Engineer: The target is a Knr4/Smi1-like domain-containing protein from Actinomycetes, with this sequence: MAMAEDPIQRSFPELDLDTFWDDNDYALRAYVDRPPSDELIASVEVELGYRLPALYVALMQVHNGGMPRNTCCPAPNRTTWAEDHVAVSGIMGIGREKRYSLAGSAGSHFWIAEWGYPAIGVYFADCPSAGHDMVAFDYRDCGPGGEPRVVHVDQEVDYRITVLAPDFMSFVQALRPEADFDVED

The starting design is a 63-residue minibinder: MEEREERVEEIFEIFMEEFEKMTYLFFPKFGSRGSGSFLRRFNRYMEKFLRRFLRRLRRVLRQ

Predicted starting complex, target first:
């Protein structure tokens, strides 16, 4: 039975976990895993070479990876997806077993090593482009133990980096329904 | 030869997974939303999808 209040709820009283995730069959197969142990978290951090943001870890400990229902994040300029936003397919969880997990077969290292993405941090969310744009924690200005900003990396425009949010929780709070952006043909 | 076949399989896997994921992005919207706008966005997605697929496949086949 869940506690009266969990760490995510204390940090984010407005995030409704009952409606944040779309637990469809694909998400459960490819993204969502059991809550990660402290040992798994540490081993993934060592493997990736970065300390993961505390609030990302807290969210994964409640729901480890998945596809958000609100898929679109505002962007300050045109992206591969649209004039003023990016779309997210899923948020990768902490682990190695799910295909779309941070250290899984289509995880952060795969995109860097096999698809040429710059090694600026941790690619933690994929976009609906078959790997042609990605969302990452960017540690270039804070170092591997610091608090990274969230960026979009656009392989179709020479890996152009666009800042989406100053941290993970701001990124999560910025996710909106596609309908909010669907104003013109 | 075996390495090329493995790379081709990787490309098919990534693109088939992407296509499956996109059914959850587009399928609930099909038919009930401003259908002209929806259909134009879906067609643009499919054009990009096919172009990306062929580009990646060509690169592997040239190696």
């Amino acid at each position: 039975m869940a506690m009266a209040e969990d760490p995510i709820q204390r940090s984010f009283p407005e995030l409704d976990l009952d409606t944040f995730w779309d637990d469809n069959d694909y998400a459960l197969r490819a993204y969502v895993d059991r809550p990660p142990s402290d040992e798994l978290i540490a081993s993934v951090e060592v493997e990736l070479g970065y300390r993961l943001p505390a609030l990302y870890v807290a969210l994964m400990q409640v729901h480890n990876g998945g596809m958000p229902r609100n898929t679109c994040c505002p962007a300050p300029n045109r992206t591969t997806w649209a004039e003023d936003h990016v779309a997210v397919s899923g948020i990768m969880g902490i682990g190695r077993e799910k295909r779309y997990s941070l250290a899984g077969s289509a995880g952060s290292h795969f995109w860097i090593a096999e698809w040429g993405y710059p090694a600026i941090g941790v690619y933690f969310a994929d976009c609906p482009s078959a790997g042609h744009d990605m969302v990452a924690f960017d540690y270039r200005d804070c170092g591997p133990g610091g608090e990274p900003r969230v960026v979009h990396v656009d392989q179709e425009v020479d890996y152009r980096i666009t800042v989406l949010a100053p941290d993970f929780m701001s990124f999560v709070q910025a996710l909106r329904p596609e309908a909010d952006f669907d104003v013109e043909d | 030869m075996e390495e090329r076949e493995e790379r081709v399989e990787e490309i098919f896997e990534i693109f088939m997974e992407e296509f499956e994921k996109m059914t959850y992005l587009f399928f609930p919207k099909f038919g009930s939303r401003g259908s002209g706008s929806f259909l134009r966005r879906f067609n643009r997605y499919m054009e990009k999808f096919l172009r990306r697929f062929l580009r990646r496949l060509r690169r592997v086949l040239r190696q």

Where does it sit?

Analyst: Its two helices lie across a mixed surface. Helix 1 meets the target's Tyr26, Tyr100, Phe110 and the loop from Asp126 to Ala130, while helix 2 reaches Thr80, Trp115, His132 and Glu156. All structures and outcomes here are computed predictions, with no assay behind them. Each step is compared with the template, the best design so far.

Engineer: What does E17A do in helix 1?

Analyst: It outperforms the starting design in silico by a wide margin and becomes the template. Glu17 hydrogen-bonds to and rests on the target's Tyr26, whereas Ala17 lies against its Arg99. The binder's Glu18 gains contact with the target's Tyr100 and Trp111, so a smaller side chain may let the helix settle better.

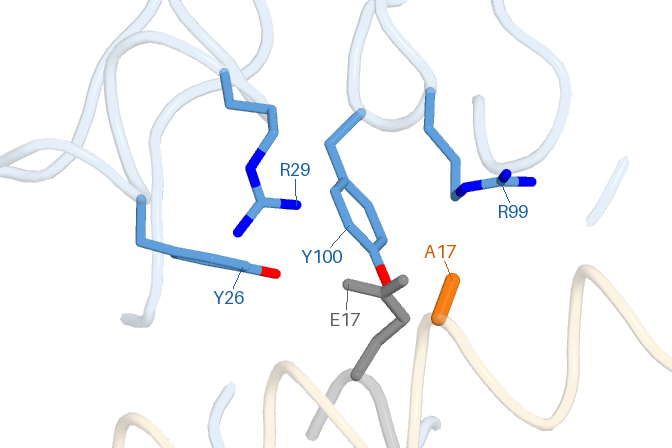
E17A near the target's Tyr26, Arg99 and Tyr100, with the old side chain gray, the new one orange and target residues blue. Throughout, dashed lines are the polar contacts of just the one model drawn; a bond that most other predictions lack is treated as absent in the text.

Engineer: How about E20R/F26S/R40H/R41L?

Analyst: That set underperforms badly in silico, with no reliable placement on the target. In the template, Glu20 pairs with the target's Arg29, Phe26 and Arg41 lean on its Trp81, and Arg40 hydrogen-bonds to its Asp185 backbone. Charge repulsion or lost packing could be responsible, but no mutation can be singled out.

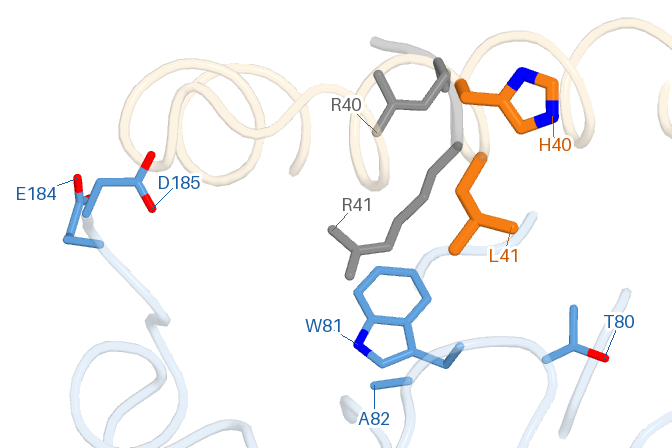
R40H and R41L near the target's Trp81, Glu184 and Asp185.

Engineer: And R56L, in helix 2?

Analyst: Leucine outperforms arginine in silico, so the template takes it. Arg56 forms a salt bridge with the target's Glu114; Leu56 still touches that residue and adds Phe110. The binder's Arg7 takes over the salt bridge, so the design plausibly gains nonpolar contact while keeping a partner for the charge.

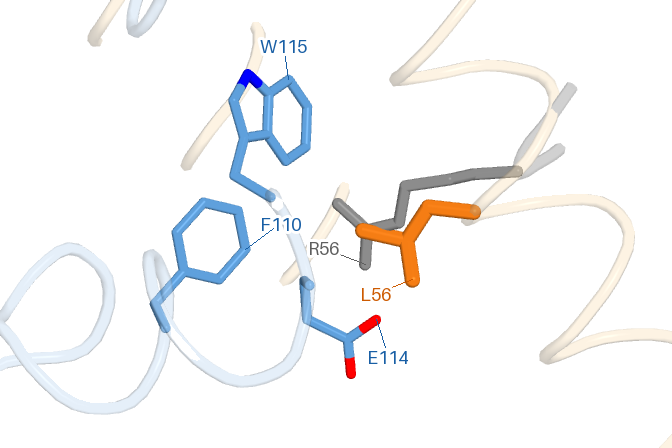
R56L beside the target's Phe110, Glu114 and Trp115.

Engineer: What happens with A17H?

Analyst: In silico it underperforms the template severely. His17 hydrogen-bonds to the target's Arg99, but the backbone hydrogen bonds from binder residues 17 and 18 to the target's Tyr100 disappear. Alanine beats both glutamate and histidine, which suggests there is little room here.

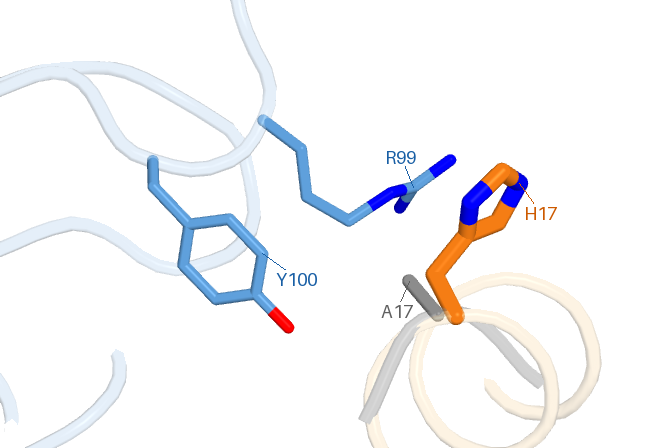
A17H beside the target's Arg99 and Tyr100.

Engineer: What about R52Q, in helix 2?

Analyst: It comes out level in silico, and the template stays. Both side chains lie against the target's Trp115, and glutamine adds a hydrogen bond to its Gln155. The positive charge seems dispensable.

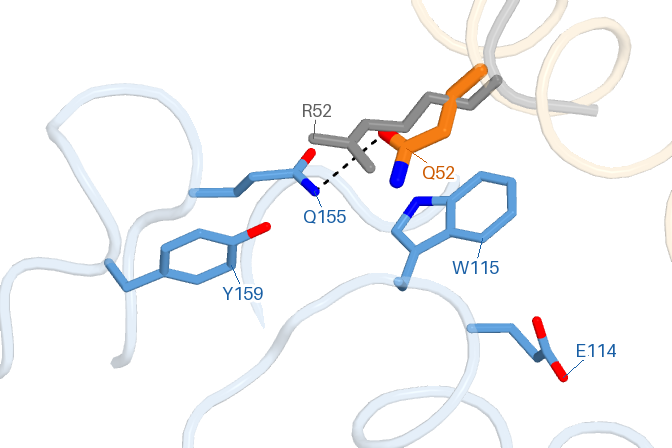
R52Q near the target's Trp115 and Gln155.

Engineer: Suppose it comes with others, as M22I/Y45E/R52Q/F53L?

Analyst: Together they underperform heavily in silico. Ile22 loses methionine's contact with the target's Pro128. Glu45 hydrogen-bonds to the target's His132 but gives up tyrosine's packing on Trp81. Gln52 stays on the target's Trp115, while Leu53 loses phenylalanine's faint touch there. Since R52Q alone is neutral, the other three are the likelier causes.

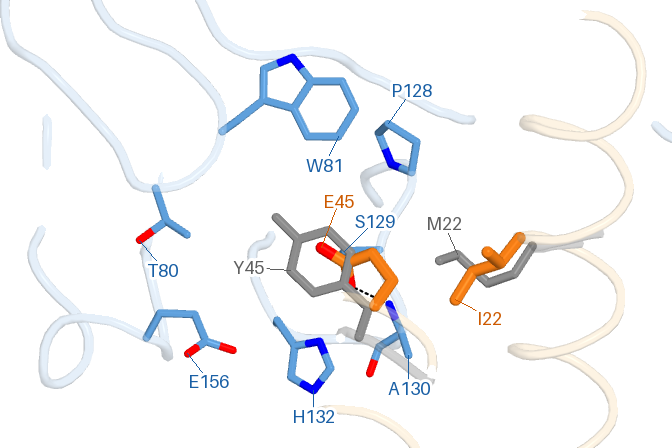
Y45E and M22I near the target's Trp81, Pro128, Ser129 and His132.

Engineer: How does R7D/R44H/K48R/R52M fare?

Analyst: It underperforms in silico, though not drastically. The binder shifts, with Asp7 and His44 losing the arginines' salt bridges to the target's Glu114 and Glu156. Arg48 keeps its own bridge to Glu156, and Met52 spreads over the target's Trp111, Trp115 and Ala130. The added packing may not repay the lost charge pairs.

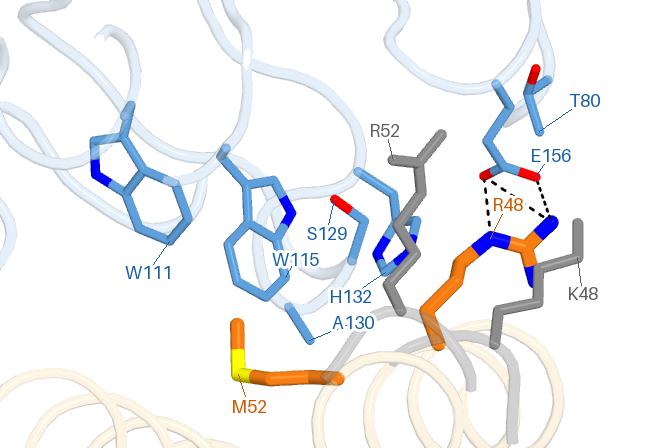
R52M and K48R near the target's Trp111, Trp115 and Glu156, with the old binder overlaid on the new pose.

Engineer: What does L25K do in helix 1?

Analyst: The design underperforms sharply in silico. Lys25 keeps leucine's contact with the target's Pro128, reaches its Trp81 and forms a salt bridge with its Glu178. However, the binder's Ala17, Lys21 and Tyr24 lose contacts with the target's Tyr100 or Tyr26. A charge in this nonpolar spot may unseat the helix.

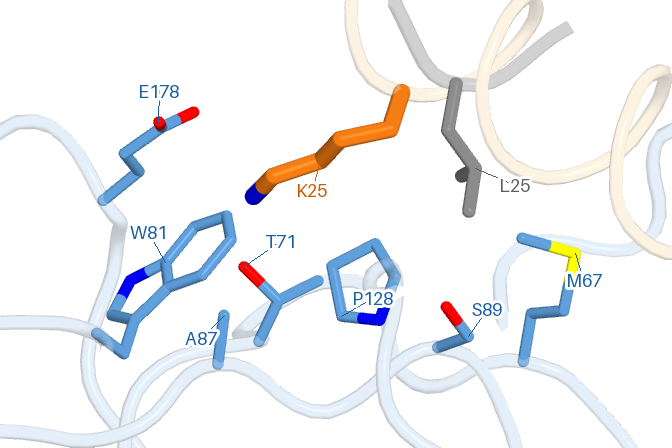
L25K among the target's Trp81, Pro128 and Glu178.

Engineer: And E10R/I14F/Y24F/R41K?

Analyst: This combination outperforms the template in silico and replaces it. Ile14 touches the target's Ser105 and Phe110, while Phe14 nestles among Ala106, Phe110, Trp111 and Trp115. Phe24 gives up a hydrogen bond to the target's Asn24 but packs against Asn24, Tyr26 and Met67. Arg10 has no lasting contact, and Lys41 holds the target's Trp81 as arginine does. Broader aromatic packing is a plausible reason, though no mutation is isolated.

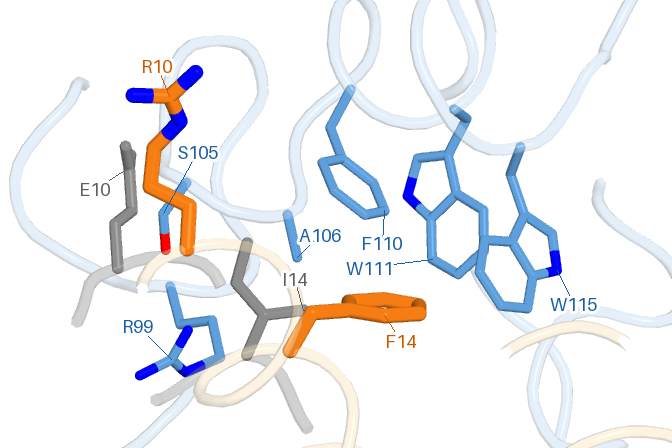
I14F and E10R near the target's Ser105, Phe110, Trp111 and Trp115.

Engineer: What comes of K21E/L25K/K41E/M46L?

Analyst: It underperforms greatly in silico, and no dependable pose emerges. K21E puts an acid where lysine pairs with the target's Asp126, and K41E replaces a side chain that holds its Trp81. Met46 only grazes the target's Ala130. L25K is already costly alone on an earlier template, so the others' shares are unclear.

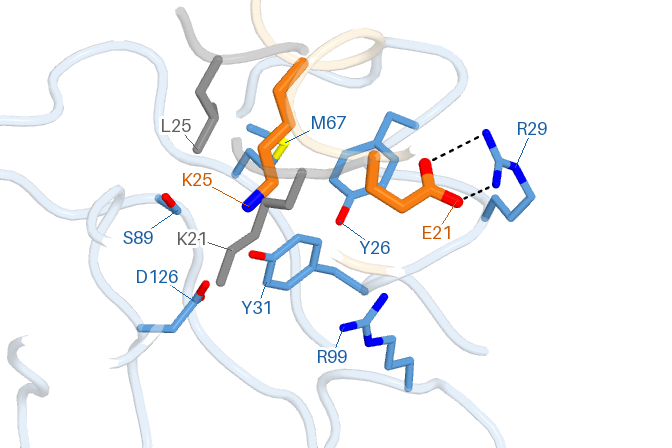
K21E and L25K near the target's Tyr26, Met67 and Asp126.

Engineer: And K21A by itself?

Analyst: Alanine underperforms lysine in silico by a long way. It still touches the target's Tyr26 but loses both the Tyr100 contact and the Asp126 salt bridge. The binder's Arg44 and Tyr45 also lose hydrogen bonds to the target's Thr80. Lysine appears well suited, laying its carbon chain along aromatic rings and its amine beside an acid.

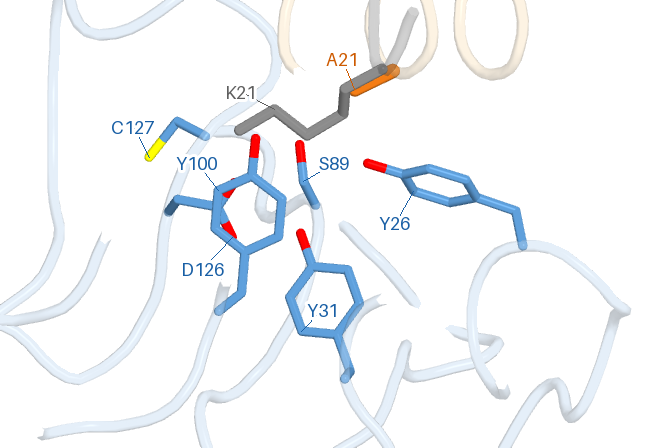
K21A near the target's Tyr26, Tyr100 and Asp126.

Engineer: What does R52Q do on the current template?

Analyst: The two are about even in silico, so Arg52 stays. Glutamine keeps the packing on the target's Trp115 and turns a simple contact with its Gln155 into a hydrogen bond. Once again, that extra bond brings no evident gain.

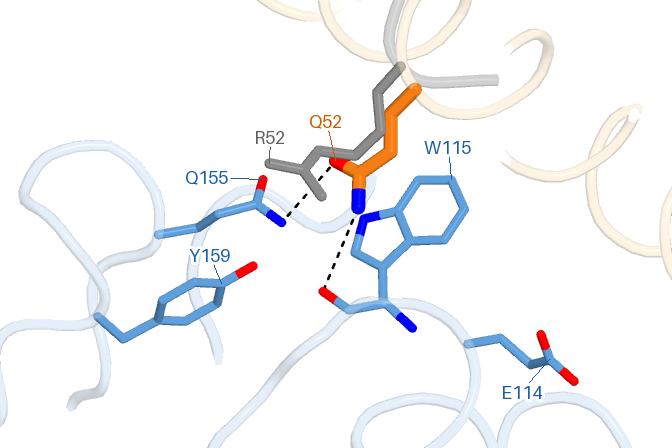
R52Q beside the target's Trp115, Gln155 and Tyr159.

Engineer: How about Y45E alone?

Analyst: In silico, it underperforms by a large margin. Tyr45 hydrogen-bonds to the side chain and backbone of the target's Thr80 and packs against Trp81, Ser129 and His132. Glu45 has only the Ser129 contact and a hydrogen bond to His132. A short, charged side chain probably cannot fill the ring's place.

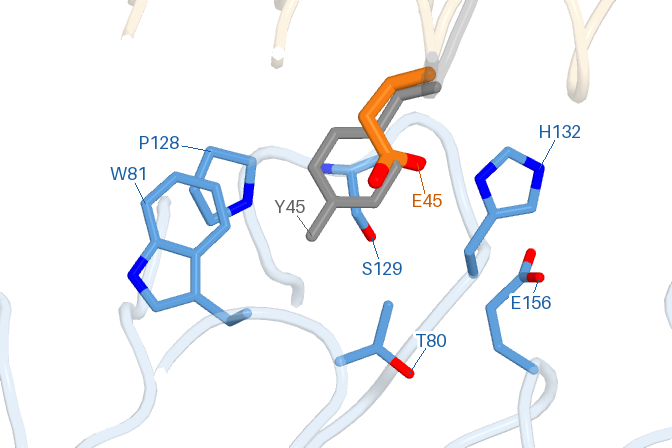
Y45E among the target's Thr80, Trp81, Ser129 and His132.

Engineer: What about E20W/K21Q/R44I/R52Y?

Analyst: These mutations underperform severely in silico, leaving the binder's position uncertain. They remove the charges that pair Glu20, Lys21 and Arg44 with the target's Arg29, Asp126 and Glu156, and put a rigid ring in Arg52's place by its Trp115. The lost salt bridges are a likely cause, although the effects cannot be separated.

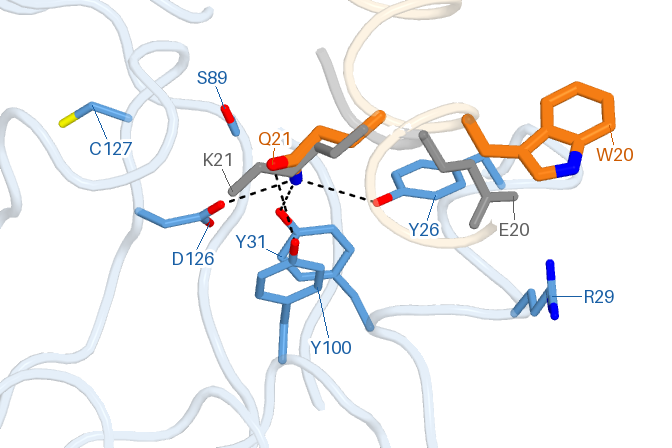
K21Q and E20W near the target's Tyr26, Arg29 and Asp126.

Engineer: And F53L alone, in helix 2?

Analyst: It underperforms steeply in silico. Phe53 merely brushes the target's Trp115, and Leu53 makes no stable contact, so direct contacts do not explain the drop. The pose shifts, and the binder's Met22 leaves the target's Pro128 and Ser129. Phenylalanine may support the binder's own helix packing.

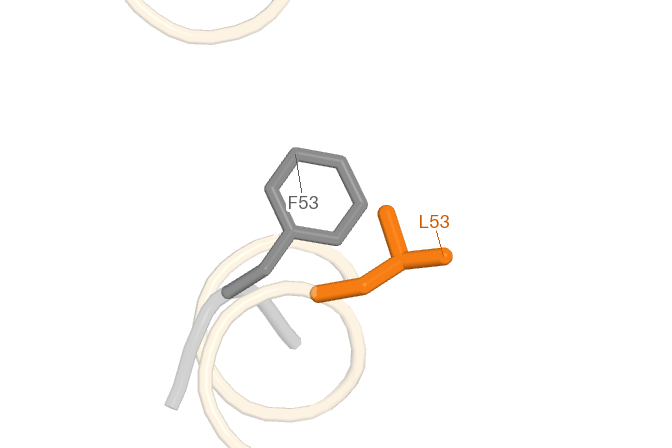
F53L, with the old binder overlaid on the new pose and no target residue near enough to draw.

Engineer: What does K41Y do?

Analyst: Tyrosine heavily underperforms lysine in silico. Lys41 lies on the target's Trp81 and hydrogen-bonds to its backbone, while Tyr41 moves to Thr80, Ser129 and His132. The binder's Arg44 loses its hydrogen bonds to Thr80. The ring may intrude where Arg44 and Tyr45 already sit.

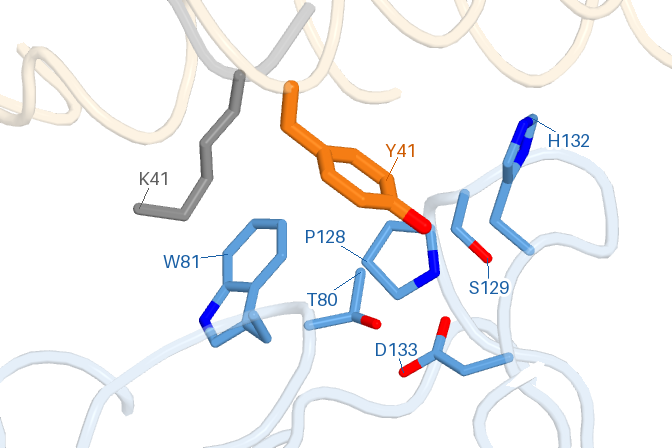
K41Y near the target's Thr80, Trp81, Ser129 and His132.

Engineer: And Y45H?

Analyst: This also underperforms markedly in silico. His45 touches only the target's Ser129, losing the Thr80 hydrogen bonds and the packing on Trp81 and His132. As with glutamate, the replacement seems to lack tyrosine's reach and broad face.

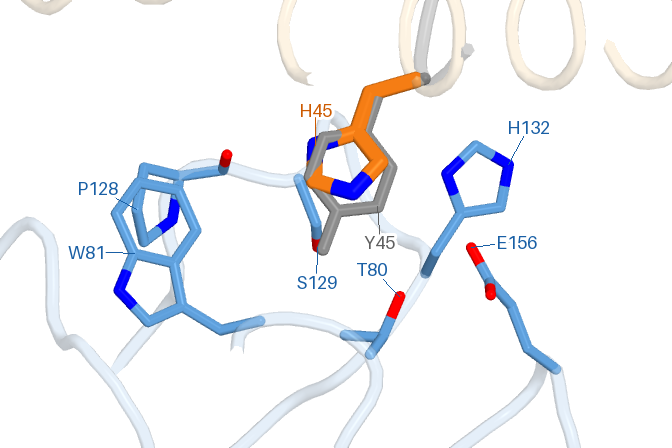
Y45H among the target's Thr80, Trp81, Ser129 and His132.

Engineer: Which design is best overall?

Analyst: The template carrying E10R/I14F/E17A/Y24F/R41K/R56L far outperforms the start in silico, with a confidently predicted interface. Its sequence is: MEEREERVERIFEFFMAEFEKMTFLFFPKFGSRGSGSFLRKFNRYMEKFLRRFLRLLRRVLRQ

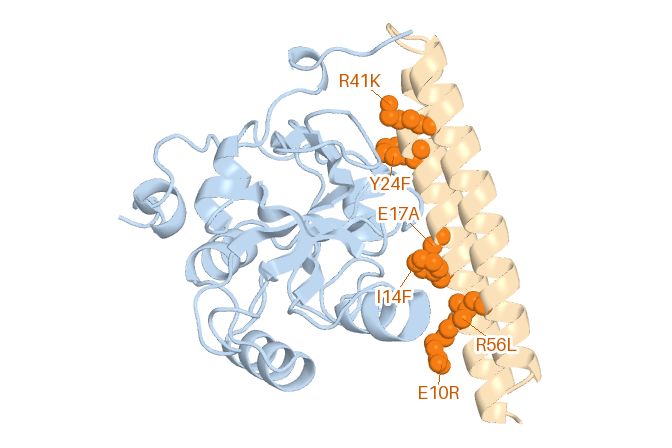
The final complex, with the target pale blue, the binder pale orange and side chains that differ from the start as orange spheres.

Engineer: So what does this target want from a binder?

Analyst: On helix 1, the predictions favor a small residue at 17, lysine at 21 to meet the target's Tyr26, Tyr100 and Asp126, and leucine at 25 against its Pro128. On helix 2, they favor tyrosine at 45 by the target's Thr80 and Trp81, lysine or arginine at 41, phenylalanine at 53, and leucine at 56 by its Phe110 and Trp115. Position 52 accepts arginine or glutamine.

Phenylalanines at 14 and 24 also look suitable, as do the salt bridges from the binder's Arg7, Glu20 and Arg44, though that evidence comes only from combined mutations. The predictions argue against bulk at 17, removing the lysine at 21, adding a charge at 25, putting tyrosine at 41, and shrinking the rings at 45 or 53. A new hydrogen bond or salt bridge seems to offer little when it costs the packing around it.